Scientist: The site on small ribosomal subunit protein uS17 is mostly strands, where greasy side chains lie among charged ones, with a charged loop alongside. How does a nanobody cover the hydrophobic parts while giving the charges suitable partners?

The target sequence is: MNKNEKMVRSLMGTVVSNKMNDTVVVRVERRVKHPKYGKFIKRSTKIHAHDKGNEGQIGDIVTIRECRPISKTKSWTLVKINERAEKVE

The starting nanobody is: ELQLVESGGGLVQAGGSLTVSCAASGRTFSNFTTGWSRQAPGKERELVAVIFISGDTYYADTVKGRFTISRDNAKNTLYLQMNSLKPEDTAMYYCAAWDFFENLKTYWGQGTQVTVSG

Backbone model:
């Protein structure tokens, strides 16, 4: 096992923006341990994820995975669209 | 393991209202983001509404203002109140639960049919 291998994390969330080229903004809701009080609390955060070809659409449920930084603010990538949001045709 | 059973579907006239329900067993809903998707014949399944663990909601543009999602964690049951129904809402309605951060699994029910006649 390589000593330098990073743990790769995956998260699910909902796409809230896809206006940037090859990028989706994903809202992730998770439980985190409060650093001062020690109990778990619910947090919502927005993550910029690489999405070559802008396949993610607002409202989609997606899976993102942590990766090496692609840009200054982008160290996640879109790996799966779990459920498409219904769109007006 | 988490199992989901939908009920409450049926035939309703356009402009009418209907509530579909999803009962969960095996595990509690309180640790899942949950929601509804629907599939009309010959079309892809698409997400209709979501209620997050926080209680925040999301609705597809096609149903905003007409549908209301809610969840009763004590009864381990998810609801979708559908008002002002249109023939275009005719579909099989599926209950879903998403584990957003641990197992990354999606759990589906078998569906309940909603038919809106016009």

Colleague: Every structure and outcome here is a computed prediction, with no binding measurement behind it. Numbering runs sequentially along each chain, without an antibody scheme. At the start, the binder's CDR3 lies over target M12 and its neighbours, CDR2 meets target R27 and E29, and CDR1 reaches target R31. The framework takes part too, with binder R38 and R45 forming salt bridges to target E86 and E83, respectively. Each mutant is made from the current lead and compared with it.

Scientist: In CDR3, binder L104 rests against target S10, L11 and M12. What does L104I do?

Colleague: It gives a predicted loss, so leucine stays. The mutant cannot be placed reliably on the target. Isoleucine is just as large and greasy but branches closer to the backbone, which suggests that shape matters here.

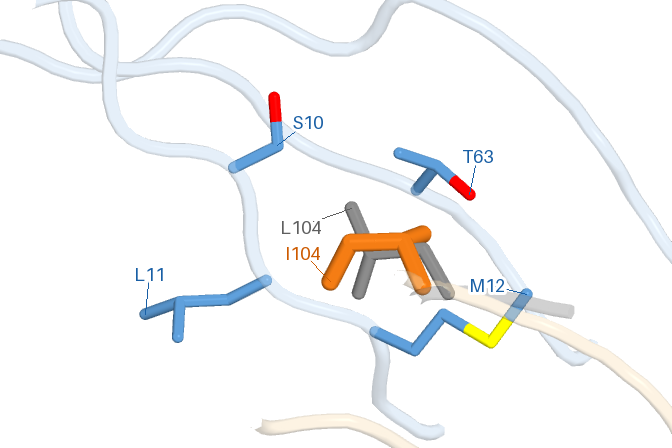
L104I beside target S10, L11 and M12, with the old side chain gray, the new one orange and target residues blue. In every panel, a dashed line is a polar contact in that particular model; the text follows the consensus of the predictions, so the two can differ.

Scientist: Binder F52, in CDR2, lies against target R27 and E29. How does F52L fare?

Colleague: That is a predicted gain, and the mutant becomes the current lead. Leucine keeps both partners, while binder Y58 leaves target G59 and picks up T14 and V16. A smaller side chain may let CDR2 settle more comfortably on the strands.

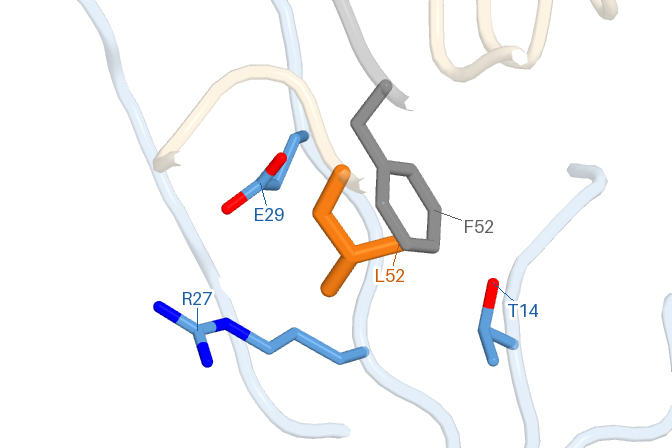
F52L with target T14, R27 and E29.

Scientist: W98 in the binder's CDR3 touches target M12, I61 and E83. What about W98L?

Colleague: The predicted loss is large, and no dependable binding arrangement emerges. Tryptophan's broad ring system probably spans those residues in a way leucine cannot.

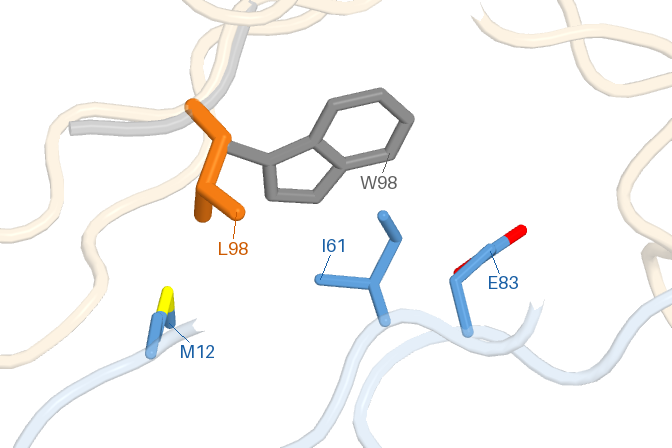
W98L laid onto the earlier design's pose, with target M12, I61 and E83.

Scientist: Nearby, binder F100 sits on target M12 and G13. What happens with F100P?

Colleague: The prediction is essentially unchanged, and the current lead keeps phenylalanine. Proline only grazes target L11, M12, V28 and E29. Its rigidity might compensate for the reduced packing, but the contacts do not explain the result.

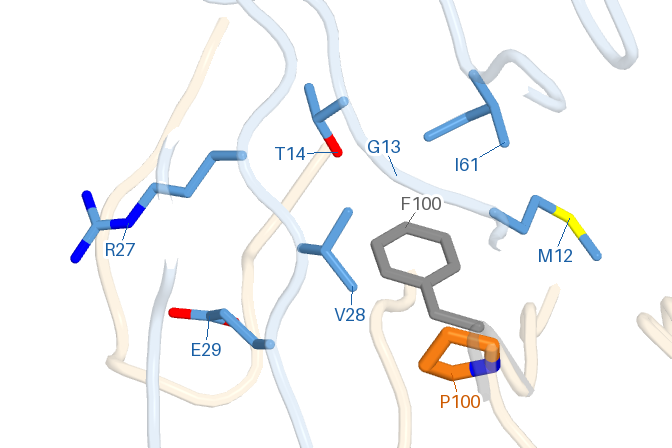
F100P among target M12, G13, V28, E29 and I61.

Scientist: Binder F29, in CDR1, has no lasting contact with the target. Does F29I matter?

Colleague: It brings a predicted gain and is carried forward with F52L. Isoleucine makes no consistent contact either, but binder I53 now reaches target R31, and binder S54 hydrogen-bonds to target R27. The effect looks indirect, perhaps through how CDR1 supports CDR2.

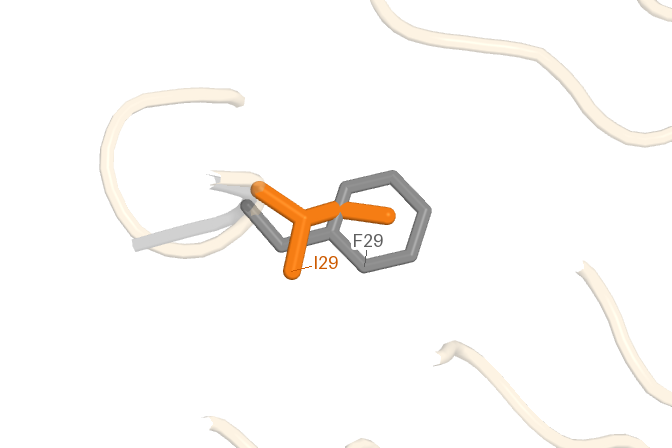
F29I, with no target residue close enough to be drawn.

Scientist: Back at binder L104, which covers target S10, L11 and M12, what does L104T give?

Colleague: A predicted loss. Threonine holds target L11 and M12 but lets go of S10, and among other changes binder L47 parts from target I61. A shorter, more polar side chain seems to cover this strand less well.

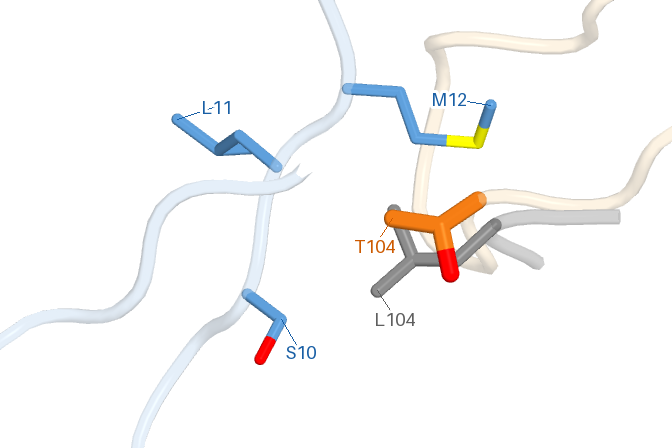
L104T against target S10, L11 and M12.

Scientist: And L104D, replacing the same leucine on that stretch of strand?

Colleague: This substitution also ends in a predicted loss. Aspartate merely brushes target M12 and N82, and the hydrogen bond from binder S54 to target R27 disappears. A carboxylate is costly to remove from water, and these neighbours probably offer little in return.

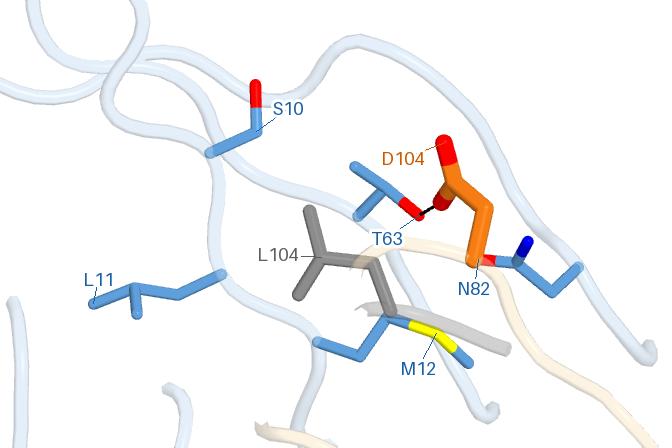
L104D with target S10, L11, M12 and N82.

Scientist: In the current lead, binder F100 contacts target M12, G13, V28 and I61, and its backbone hydrogen-bonds to that of M12. How does F100I compare?

Colleague: It suffers a large predicted loss, leaving the nanobody's placement uncertain. Hydrophobicity alone appears insufficient, and a side chain branched at the beta carbon may fit badly where the two backbones meet.

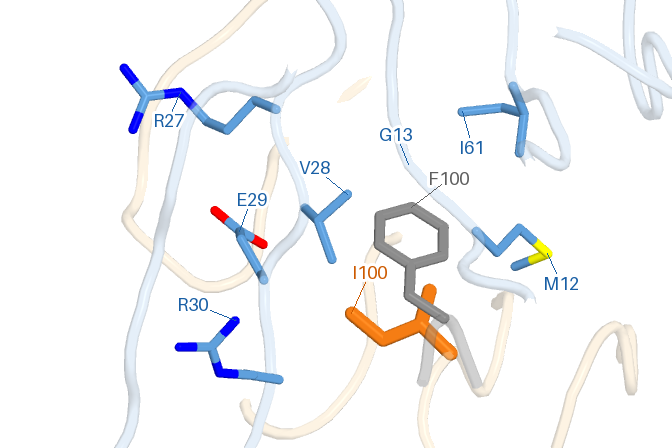
F100I near target M12, G13, V28 and I61.

Scientist: Binder W98 still spans target M12, I61 and E83. What does W98L do now that F29I is present?

Colleague: Again the predicted loss is large, with no trustworthy docked structure. The apparent need for the big ring persists despite the change in CDR1.

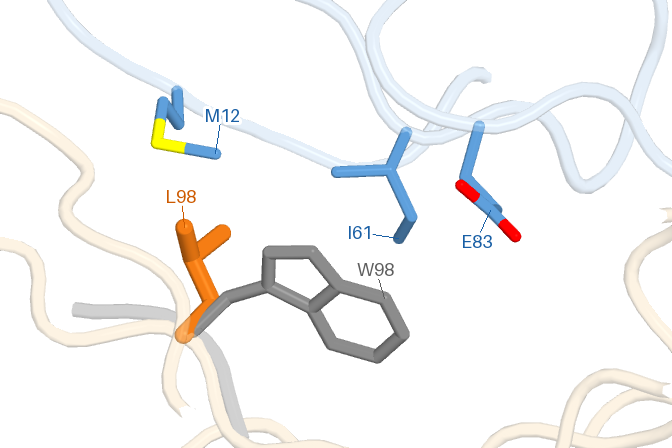
W98L superimposed on the earlier design's pose, beside target M12, I61 and E83.

Scientist: What about F100V, replacing the binder ring that lies across target M12, G13, V28 and I61?

Colleague: A large predicted loss follows. The nanobody shifts, valine touches only target R30, and the backbone bond to target M12 is gone. Binder D56 also ends up near the like-charged target E29. Valine shares isoleucine's beta branch, supporting the idea that this shape is unwelcome here.

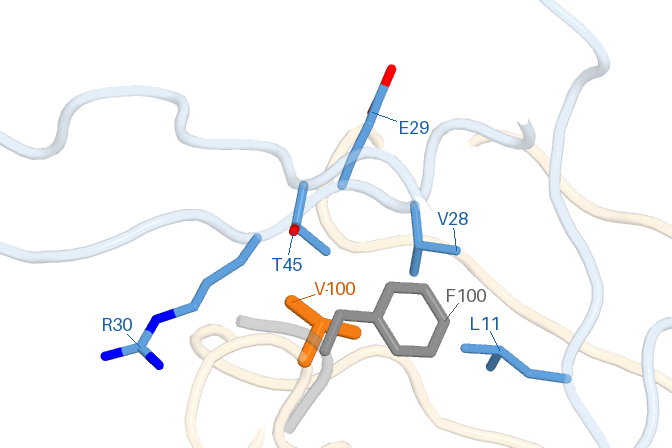
F100V with the old binder laid onto the new pose, showing target L11, V28, E29 and R30.

Scientist: In CDR2, binder I53 hydrogen-bonds through its backbone to target E29 and leans on E29, R30, R31 and K42. What comes of I53Y?

Colleague: The result is a predicted loss. Tyrosine retains the hydrogen bond and most of the packing but misses target R30, while binder F100 loses target V28. The compact isoleucine may nestle better among these long, charged side chains.

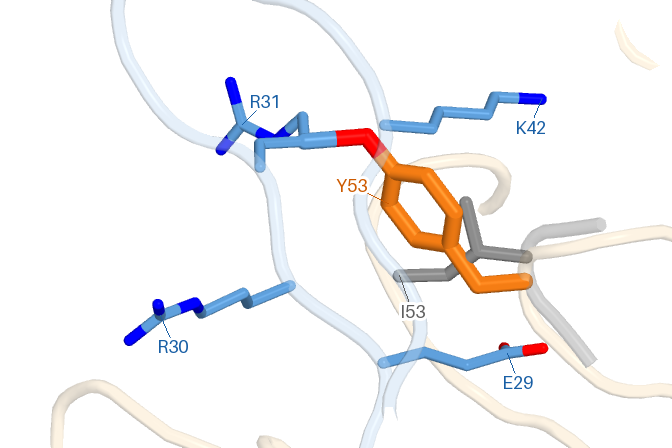
I53Y among target E29, R30, R31 and K42.

Scientist: How does W98V behave, at the binder tryptophan over target M12, I61 and E83?

Colleague: It produces a large predicted loss, and the complex is too uncertain to read contacts from. Like leucine, valine presumably lacks the reach and flat surface to cover this patch.

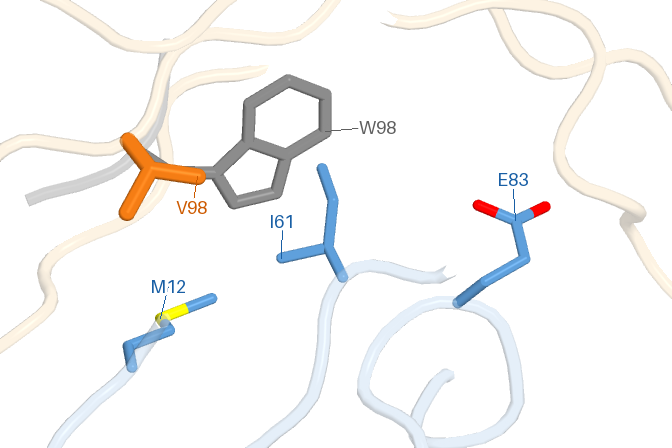
W98V facing target M12, I61 and E83.

Scientist: Binder F100 has its backbone bond to target M12 and its packing from M12 across to I61. What does F100H change?

Colleague: There is a predicted loss, though milder than with isoleucine or valine. Histidine hydrogen-bonds to the backbone of target M12 and stays against M12 and G13, but gives up V28 and I61. A flat ring may preserve part of the fit, even though this one is smaller and more polar.

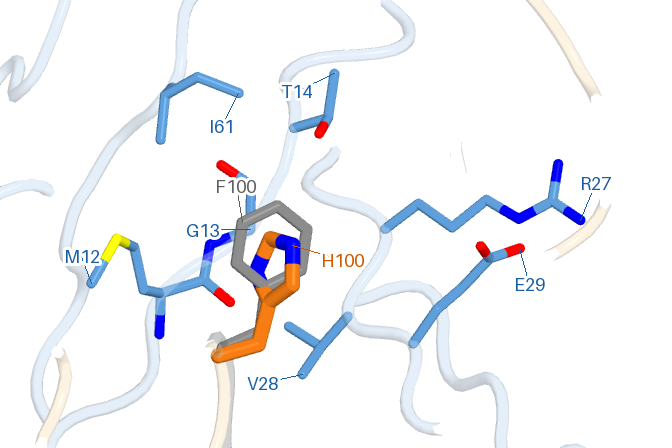
F100H beside target M12, G13, V28 and I61.

Scientist: And L104V, where the binder's leucine meets target S10, L11 and M12?

Colleague: That mutant shows a predicted loss. Valine reaches only target M12, and binder R27 comes close to target R31, another positive charge. Taken together, the substitutions here suggest that leucine's length, greasiness and more distant branch point all help.

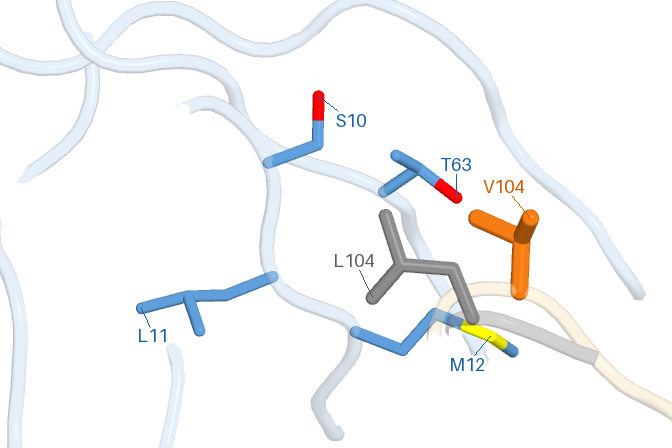
L104V alongside target S10, L11 and M12.

Scientist: Binder F101, also in CDR3, presses against target L11 and R30. What is the effect of F101E?

Colleague: It comes out as a predicted loss. Glutamate only skims target R30 and R31, forming no salt bridge, and binder F100 loses its backbone bond to target M12. Nearby opposite charges apparently cannot replace the ring's packing, which may also steady the loop.

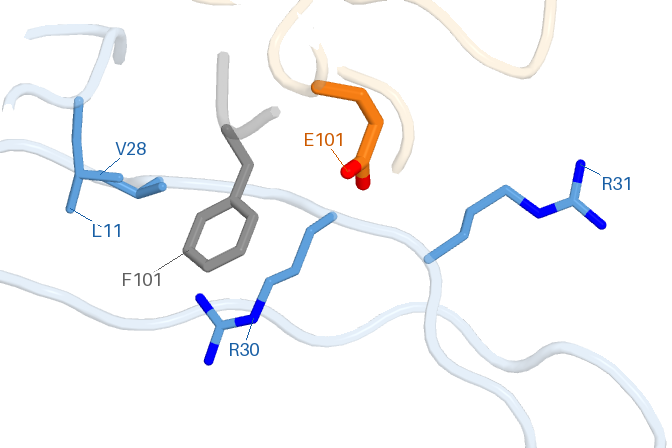
F101E with target L11, V28, R30 and R31.

Scientist: Its neighbour, binder E102, makes no persistent target contact. How about E102Y?

Colleague: This yields a predicted gain and joins F52L and F29I in the current lead. Tyrosine hydrogen-bonds to the backbone of target R31, and binder S30 gains a hydrogen bond to that arginine too. The longer side chain probably helps fasten this edge of the interface.

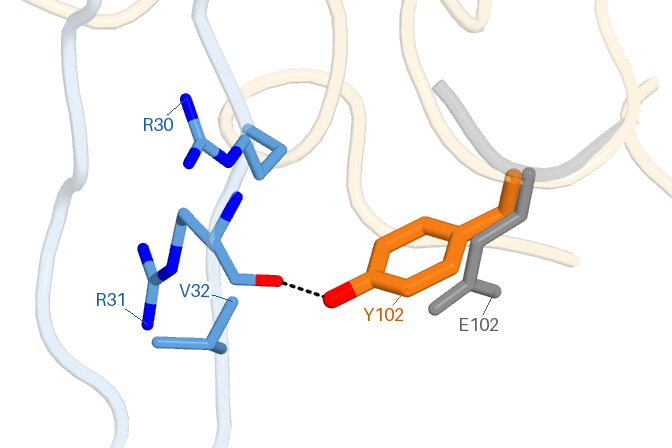
E102Y next to target R30, R31 and V32.

Scientist: Binder T106, further along CDR3, makes only glancing contact with target M12. What does T106K do?

Colleague: It causes a large predicted loss, with no reliable placement of the nanobody. Threonine's light contact does not explain that. Lysine might crowd the interface or disturb the shape of CDR3.

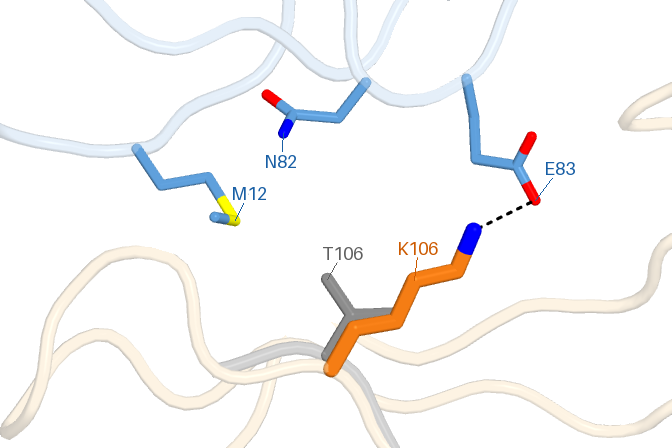
T106K near target M12, N82 and E83.

Scientist: In CDR1, binder S30 now hydrogen-bonds to target R31. What happens with S30Y?

Colleague: The prediction stays about level, so serine remains. Tyrosine lies against target R31 and bonds to it through the binder backbone, but binder N31 loses its own hydrogen bond to that arginine. The changes plausibly cancel.

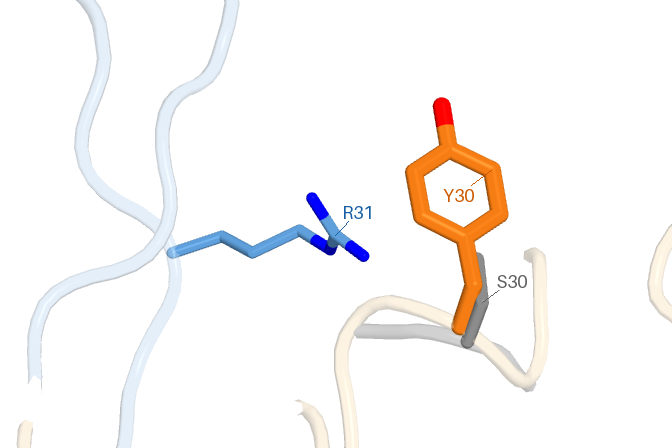
S30Y beside target R31.

Scientist: Which design stands highest overall?

Colleague: The one carrying F29I/F52L/E102Y. It shows a large predicted gain over the start, and its interface is modelled with confidence.

Its sequence is: ELQLVESGGGLVQAGGSLTVSCAASGRTISNFTTGWSRQAPGKERELVAVILISGDTYYADTVKGRFTISRDNAKNTLYLQMNSLKPEDTAMYYCAAWDFFYNLKTYWGQGTQVTVSG

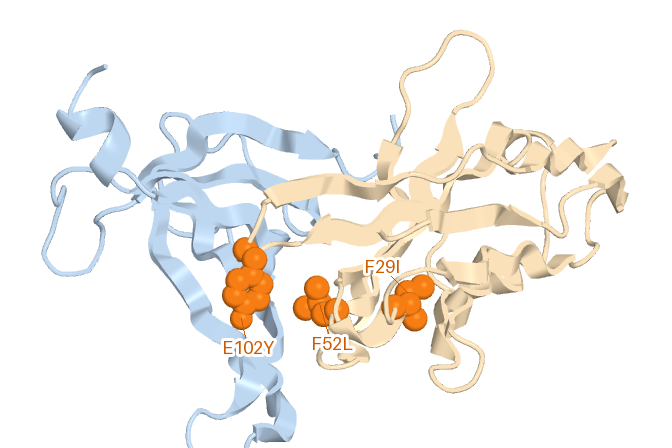
The whole final complex, with the target pale blue, the binder pale orange and the side chains that differ from the start as orange spheres.

Scientist: So what does this target want from a binder?

Colleague: The predictions favor a closely fitted hydrophobic CDR3 around target L11, M12 and I61, with tryptophan at binder position 98, phenylalanine at 101 and leucine at 104. Phenylalanine at 100 adds packing and a backbone bond to target M12, although proline's even result shows that a flat ring is not the only option.

Along the charged stretch from target R27 to R31, they favor aliphatic side chains at binder 52 and 53, hydrogen bonds from binder S30, N31, S54 and Y102, and a salt bridge from binder D56. Isoleucine at binder 29 seems to help indirectly. In the framework, binder R38 and R45 pair with the target's acidic E86 and E83, and binder L47 bonds to the target loop's backbone, though no mutant tests these.

The predictions count most heavily against smaller aliphatic residues at binder 98, beta branching at 100 and lysine at 106. They also disfavor histidine at 100, beta-branched or acidic residues at 104, glutamate at 101 and tyrosine at 53. On this surface, a side chain's shape appears to matter as much as how greasy it is.